# A minibinder against the loops of a nucleotidyltransferase domain

The surface this binder covers is made mostly of loops, where tryptophan and proline rings lie among charged side chains and exposed backbone. It belongs to a nucleotidyltransferase domain-containing protein from Sphaerotilaceae, and the binder is a helical miniprotein of 86 residues. All structures and binding effects described here come from computation rather than measurement.

Target sequence: MTAPADEAALAARLSIEPHHLALVRQILARLLPEREVWAFGSRAGGGAHPPKPWSDLDLAVIGAHALTLDEQAALAEAFSESDLPWRVDVVDWATLDEAFRARIAAARLLVLSGSQRSGSR

Starting binder: SNEKFDPVEFFRIMNRAARKDKETKKILDQLIKELKAVDGPADSREVLLIFLKYIKKFIKQIAKTDDKETYKYLLKNKKIVENQLQ

The predicted pose of the binder on its target:
């Protein structure tokens, strides 16, 4: 099964438990089914120090168009009500300046690839 | 293994308690803010002292609620952190 192995590997790289990553992906896929999402910040290797058990999971929602207010509110509510041991901080890629985008891209991990069709095997 | 303070389990339990009690949530938000300000290892003396300070605050607040399981957990982990600081 490639999905469970991919999940375990990504969870290890993010310094989180696999079942917590699964919950994050479930929330993202439900609320933002067509968006690619990256992890960045300390859990993705983008900080001066390794992540702490209480470090936020920093996520960037990728796309040319900004998230709507309803999407932002739904994400915040879903993550605040989840049984996660750390907080999830979501930034909207479309609203970021070039310098911040470059910092995210330089040290990022793919969390969700979006609802892209695959025609090859 | 020897009983050592587990911050991941602590936050899972206290996040759950905080959903049930607004005052617990305020204390938890302050703990997180203080921990984010610390530069250094997650098991440093400075971090353990911060956790001990907040465990004492949580004990006082949880004692006002009917959450007996979280209260017992906090008493146990107060001892664990105190032992690690010796």
């Amino acid at each position: 099964m490639t999905a469970p192995a991919d999940e375990a590997a990504l969870a290890a790289r993010l310094s989180i438990e696999p079942h917590h990553l699964a919950l994050v992906r479930q929330i993202l896929a439900r609320l933002l089914p067509e968006r690619e999402v990256w992890a960045f910040g300390s859990r993705a290797g983008g900080g001066a120090h390794p992540p702490k058990p209480w470090s936020d999971l920093d996520l960037a929602v990728i796309g040319a168009h900004a998230l709507t207010l309803d999407e932002q509110a739904a994400l915040a509510e879903a993550f605040s009500e989840s049984d996660l041991p750390w907080r999830v901080d979501v930034v909207d890629w479309a609203t970021l300046d070039e310098a911040f985008r470059a910092r995210i891209a330089a040290a990022r991990l793919l969390v969700l690839s979006g609802s892209q069709r695959s025609g090859s095997r | 293994s020897n009983e050592k303070f587990d911050p991941v389990e602590f936050f899972r339990i206290m996040n759950r308690a905080a959903r049930k009690d607004k005052e617990t949530k305020k204390i938890l938000d302050q703990l997180i803010k203080e921990l984010k300000a610390v530069d250094g290892p997650a098991d440093s003396r400075e971090v353990l002292l911060i956790f001990l300070k907040y465990i004492k605050k949580f004990i006082k607040q949880i004692a006002k609620t009917d959450d007996k399981e979280t209260y017992k957990y906090l008493l146990k982990n107060k001892k664990i952190v105190e032992n690690q600081l010796q």

At the outset, the binder's first helix runs from target Pro53 and Trp54 to the stretch between Glu81 and Pro85. Its second and third helices, with the loop between them, also gather around target Trp54. Each round makes substitutions in the baseline, the best binder so far, which is replaced only when a variant improves on it.

## Round 1: R19K, K25D, A42M

The takeaway for R19K, K25D and A42M is that predicted binding deteriorates sharply. In the baseline, binder Arg19 hydrogen-bonds to the backbone of target Ser82, and binder Ala42 nestles against target Lys52, Pro53 and Trp54. K25D could relieve repulsion from target Arg87, but the variant cannot be placed reliably, so the cause remains open.

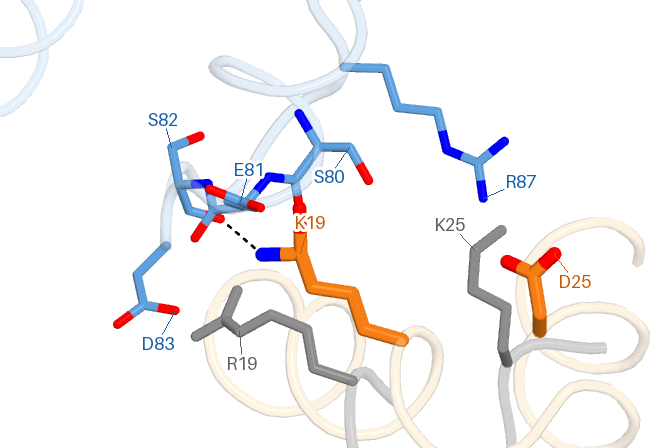
R19K and K25D near target Ser80 to Asp83 and Arg87, with old side chains gray, new ones orange and target residues blue. Only one of the repeated predictions is pictured each time, with dashes for its possible hydrogen bonds; the text goes by what most predictions agree on, which may be fewer bonds.

## Round 2: F11H

The change is F11H, and the predicted hold on the target is far looser. Binder Phe11, in helix 1, lies against target Trp54 and Pro85. Histidine is smaller and more polar, but no dependable model shows how it sits here.

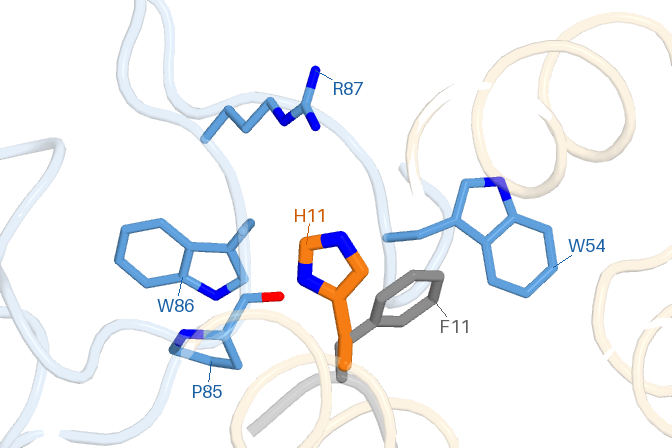
F11H beside target Trp54, Pro85, Trp86 and Arg87.

## Round 3: R16A, P41K

Computed for R16A and P41K: much weaker binding. Binder Arg16 in helix 1 only grazes target Asp83, and Pro41 in the binder's loop has no lasting contact. Losing a charge near the aspartate or loosening the loop might matter, though the variant's placement is uncertain.

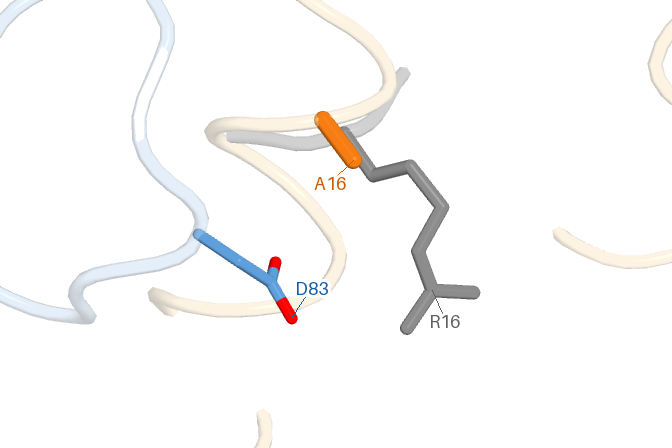
R16A beside target Asp83.

## Round 4: P7S

When P7S is introduced, the modelled complex is about as tight as before. Binder Pro7, early in helix 1, touches target Pro53 and Trp54, while serine reaches only the tryptophan. The contact with Pro53 therefore seems dispensable. The starting design remains the baseline.

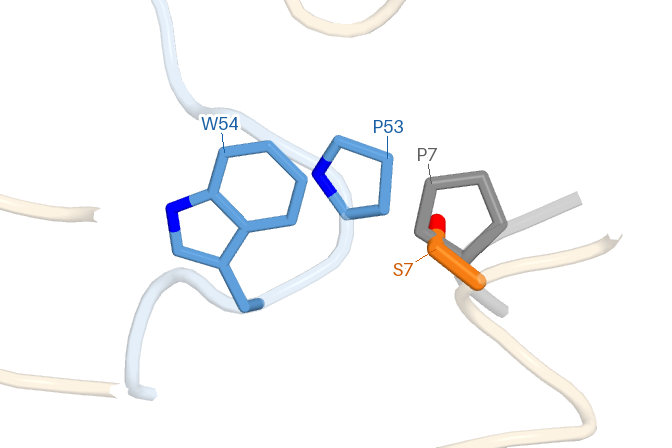
P7S beside target Pro53 and Trp54.

## Round 5: F5L

With F5L, predicted binding improves. Neither side chain engages the target steadily from this loop position, and binder Val8 loses its contact with target Pro53, so the interface does not explain the gain. F5L is carried forward.

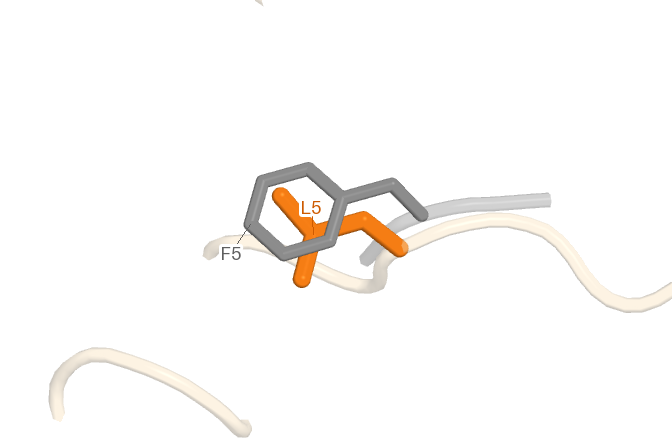
F5L, with no target residue near enough to draw.

## Round 6: N77Q, Q84M

The takeaway for N77Q and Q84M is that predicted binding holds roughly steady. Both positions lie in binder helix 4, without persistent target contact before or after. Neither substitution is kept.

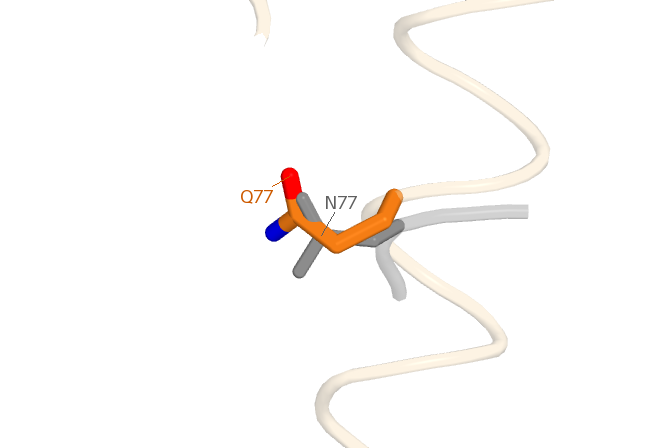
N77Q, with no target residue close enough to show.

## Round 7: L35I, K36R

The changes are L35I and K36R, and the computed hold is looser. In binder helix 2, Ile35 still meets target Trp54, and Arg36 preserves the salt bridge to target Asp56. The new arginine also approaches target Arg87, so repulsion may contribute, as may isoleucine's different branching.

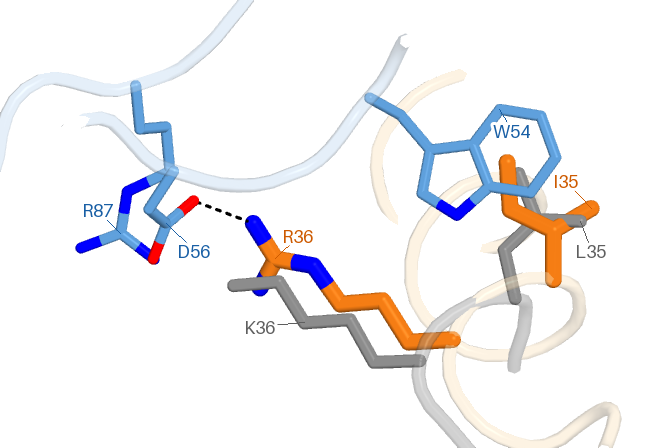
K36R and L35I beside target Trp54, Asp56 and Arg87.

## Round 8: R19K, L35M, V38I

Computed for R19K, L35M and V38I: weaker binding. Binder Lys19 hydrogen-bonds to the backbone of target Glu81 and Ser82 but lacks the salt bridge to target Asp83 that arginine makes in this baseline. Binder Met35 adds a backbone hydrogen bond to target Trp54, and binder Ile38 keeps one to target Lys52. The lost bridge is a plausible but unproven cause.

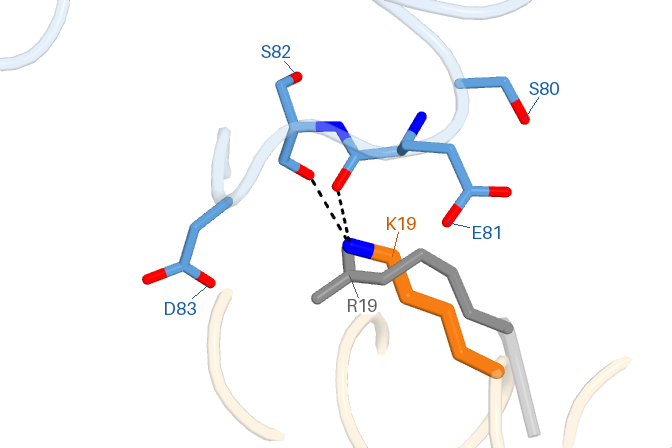
R19K beside target Ser80, Glu81, Ser82 and Asp83.

## Round 9: R16K, I32Y, A42V

When R16K, I32Y and A42V are introduced, the predicted complex is much weaker. Binder Tyr32 and Val42 gain contact with target Arg87 and Pro53, respectively. However, binder positions 16 and 19 lose their salt bridges to target Asp83, and binder Asn15 and Gly40 lose hydrogen bonds to target Leu84 and Lys52. The extra packing apparently cannot compensate.

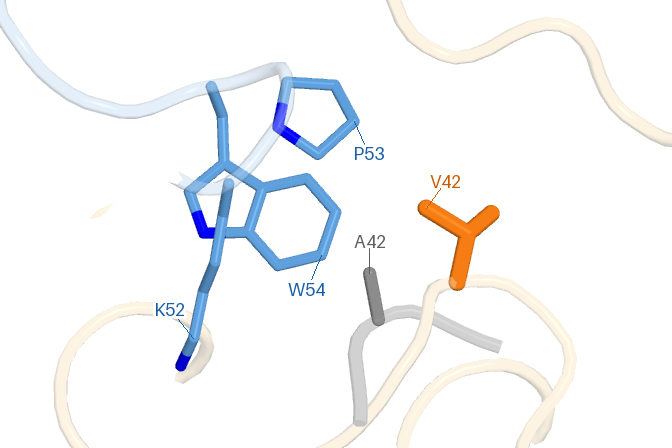
A42V beside target Lys52, Pro53 and Trp54.

## Round 10: L31M, A42P, E69D

As for L31M, A42P and E69D, predicted binding is essentially unaffected. Pro42 in the binder's loop keeps alanine's contact with target Trp54 and adds target Pro53, suggesting room for a compact ring. The other two positions stay clear of the target, and the baseline stands.

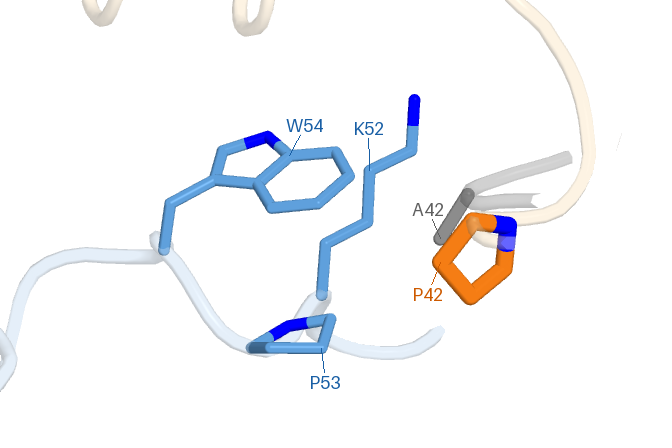
A42P beside target Lys52, Pro53 and Trp54.

## Round 11: R19N, K36E

The takeaway for R19N and K36E is that predicted binding deteriorates greatly. Binder Asn19 trades arginine's contacts with target Glu81, Ser82 and Asp83 for a hydrogen bond to the backbone of target Ser80. Binder Glu36 forfeits the salt bridge to target Asp56. Removing positive charge opposite both acidic sites probably underlies the loss.

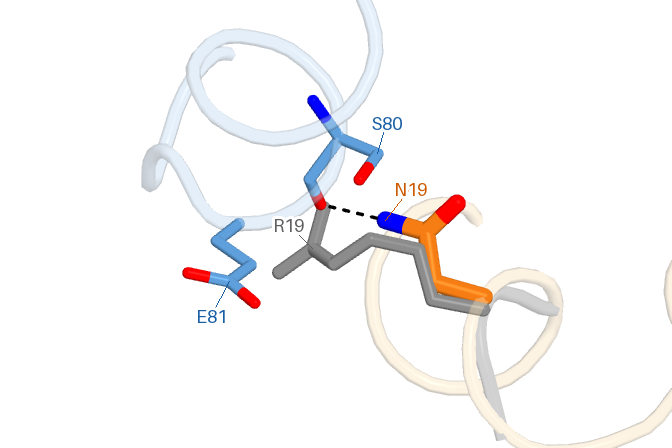
R19N near target Ser80 and Glu81, with the old binder superimposed on the new pose.

## Round 12: I32V, F58L

The changes are I32V and F58L, and the predicted hold is tighter. Shortening binder residue 32 in helix 2 removes a glancing contact with target Arg87, while residue 58 in helix 3 has no stable target contact in either form. These contacts leave the gain unexplained. Both substitutions enter the baseline.

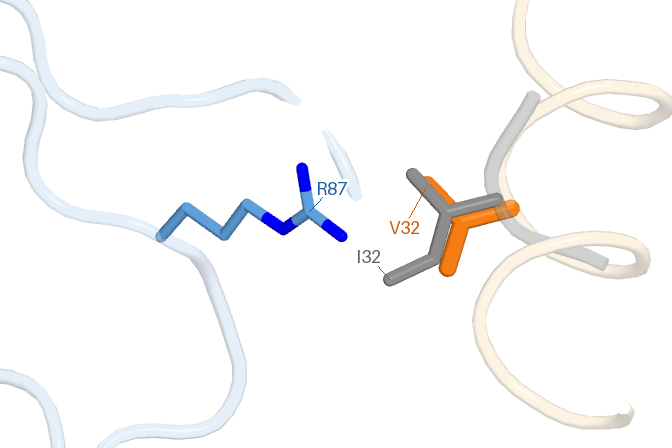
I32V near target Arg87.

## Round 13: N15Q, G40D

Computed for N15Q and G40D: far weaker binding. In the baseline, binder Asn15 hydrogen-bonds to the backbone of target Leu84, and the backbone of binder Gly40 bonds to target Lys52. A longer amide might overshoot, and aspartate might strain the loop, but the variant yields no trustworthy arrangement to check.

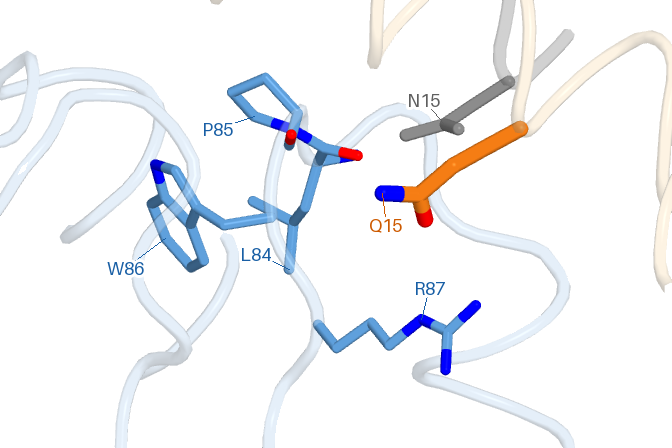
N15Q beside target Leu84, Pro85, Trp86 and Arg87.

## Round 14: V8M, G40S

When V8M and G40S are introduced, the modelled complex is much weaker. Binder Met8 in helix 1 touches target Pro53 as well as Pro85, and binder Ser40 retains the backbone bond to target Lys52. The contacts offer no explanation, although crowding or lost loop flexibility is conceivable.

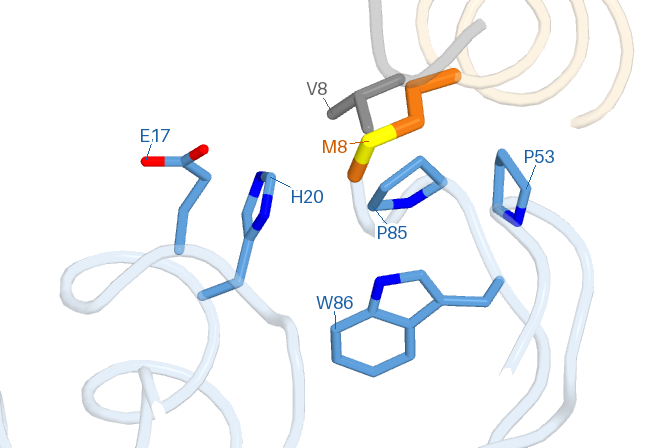
V8M among target Glu17, His20, Pro53, Pro85 and Trp86.

## Round 15: P7F, R19W

With P7F and R19W, predicted binding suffers badly. Binder Phe7 meets target Pro53 and Trp54 just as proline does. Binder Trp19 still leans on target Glu81 but loses the hydrogen bond to Ser82 and the salt bridge to Asp83, suggesting that an uncharged ring replaces arginine poorly.

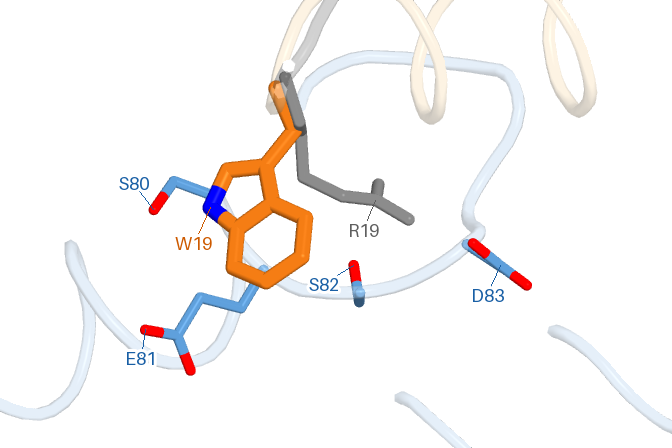
R19W beside target Ser80, Glu81, Ser82 and Asp83.

## Round 16: F11H

The change is F11H, now on the updated baseline, and the predicted hold is looser. Histidine keeps phenylalanine's contacts with target Trp54 and Pro85, and binder Arg12 also reaches that proline. No lost contact accounts for the decline.

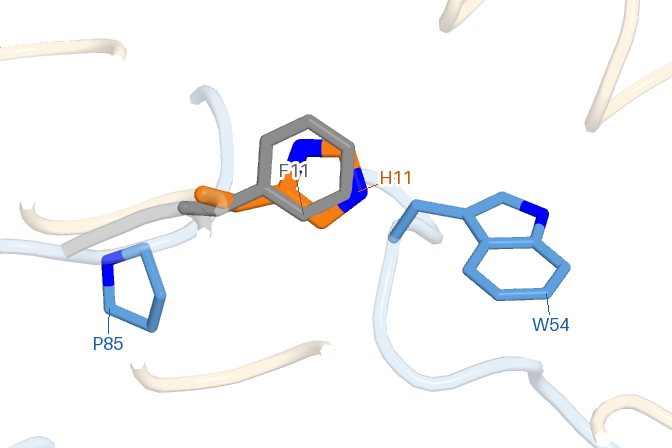
F11H beside target Trp54 and Pro85.

## Round 17: D29N, L35F, F51Y

Computed for D29N, L35F and F51Y: much weaker binding. Binder Asp29 has no regular target partner in this baseline, whereas binder Leu35 and Phe51 rest against target Trp54 from helices 2 and 3. Enlarging them may crowd the tryptophan, though the variant's geometry is too uncertain to tell.

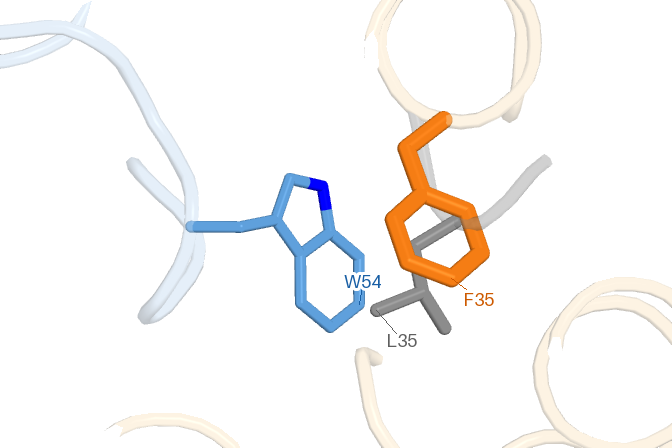
L35F beside target Trp54.

## Round 18: F11H, L31Q, V32I

When F11H, L31Q and V32I are introduced, the predicted complex is much tighter, and all three are kept. Binder His11 stays against target Trp54 and Pro85, the restored Ile32 brushes that tryptophan, and Gln31, like the leucine it replaces, has no steady target partner.

Binder Val8 regains target Pro53, while target Pro85 gains contact with binder Arg12 and a hydrogen bond between its backbone and binder Asn15. The salt bridge from binder Arg19 to target Asp83 and the backbone bond from binder Val38 to target Lys52 disappear. Since F11H alone fares worse, its effect seems to depend on the helix 2 changes, and no single substitution can be credited.

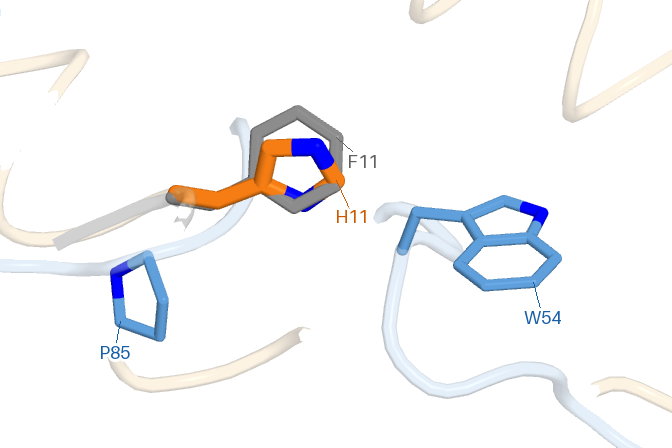
F11H with target Trp54 and Pro85.

## Round 19: V8Y, L35F, V38E

As for V8Y, L35F and V38E, predicted binding suffers severely. Binder Val8 fits against target Pro53 and Pro85, binder Leu35 against target Trp54, and binder Val38 skims target Lys52. The aromatic replacements may be too bulky, but no reliable complex emerges to confirm this.

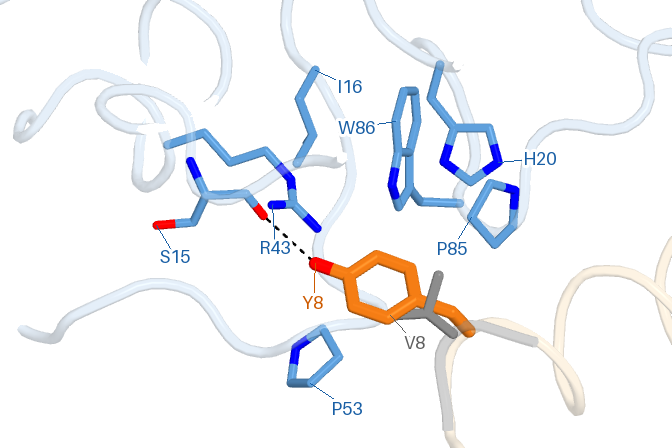
V8Y among target residues including His20, Pro53, Pro85 and Trp86.

## The resulting design and what the target favors

The best design comes from round 18 and is predicted to bind far better than the start. It carries F5L, F11H, L31Q and F58L, with position 32 back at isoleucine.

Final binder: SNEKLDPVEFHRIMNRAARKDKETKKILDQQIKELKAVDGPADSREVLLIFLKYIKKLIKQIAKTDDKETYKYLLKNKKIVENQLQ

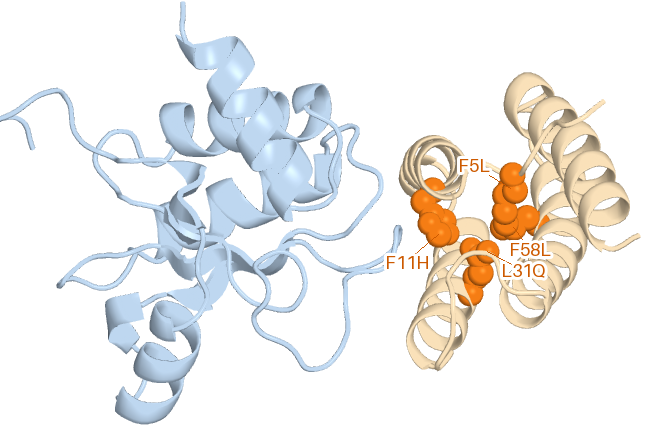
The final complex, with the target pale blue, the binder pale orange and side chains that differ from the start as orange spheres.

The predictions favor a close-fitting, largely nonpolar enclosure for target Trp54 and the nearby Pro53 and Pro85, built from binder Pro7, Val8, Leu35, Ala42, Val47, Phe51 and a ring at position 11. Histidine is favored there only alongside Gln31 and Ile32. Serine at 7 and proline at 42 appear tolerated.

Around this core, they favor positive side chains facing acidic ones: binder Arg12 and Arg16 at target Asp83, binder Arg19 by target Glu81 and the Ser82 backbone, and binder Lys36 at target Asp56. Binder Asn15 supplies a short amide for the backbone of target Leu84 and Pro85, and binder Gly40 offers its own backbone to target Lys52.

They disfavor variants that replace binder Asn15, Arg16, Arg19, Leu35, Lys36 or Gly40, or enlarge Val8, although each warning rests on combined substitutions. Positions without direct contact also deserve attention, as the predicted gain from F5L shows.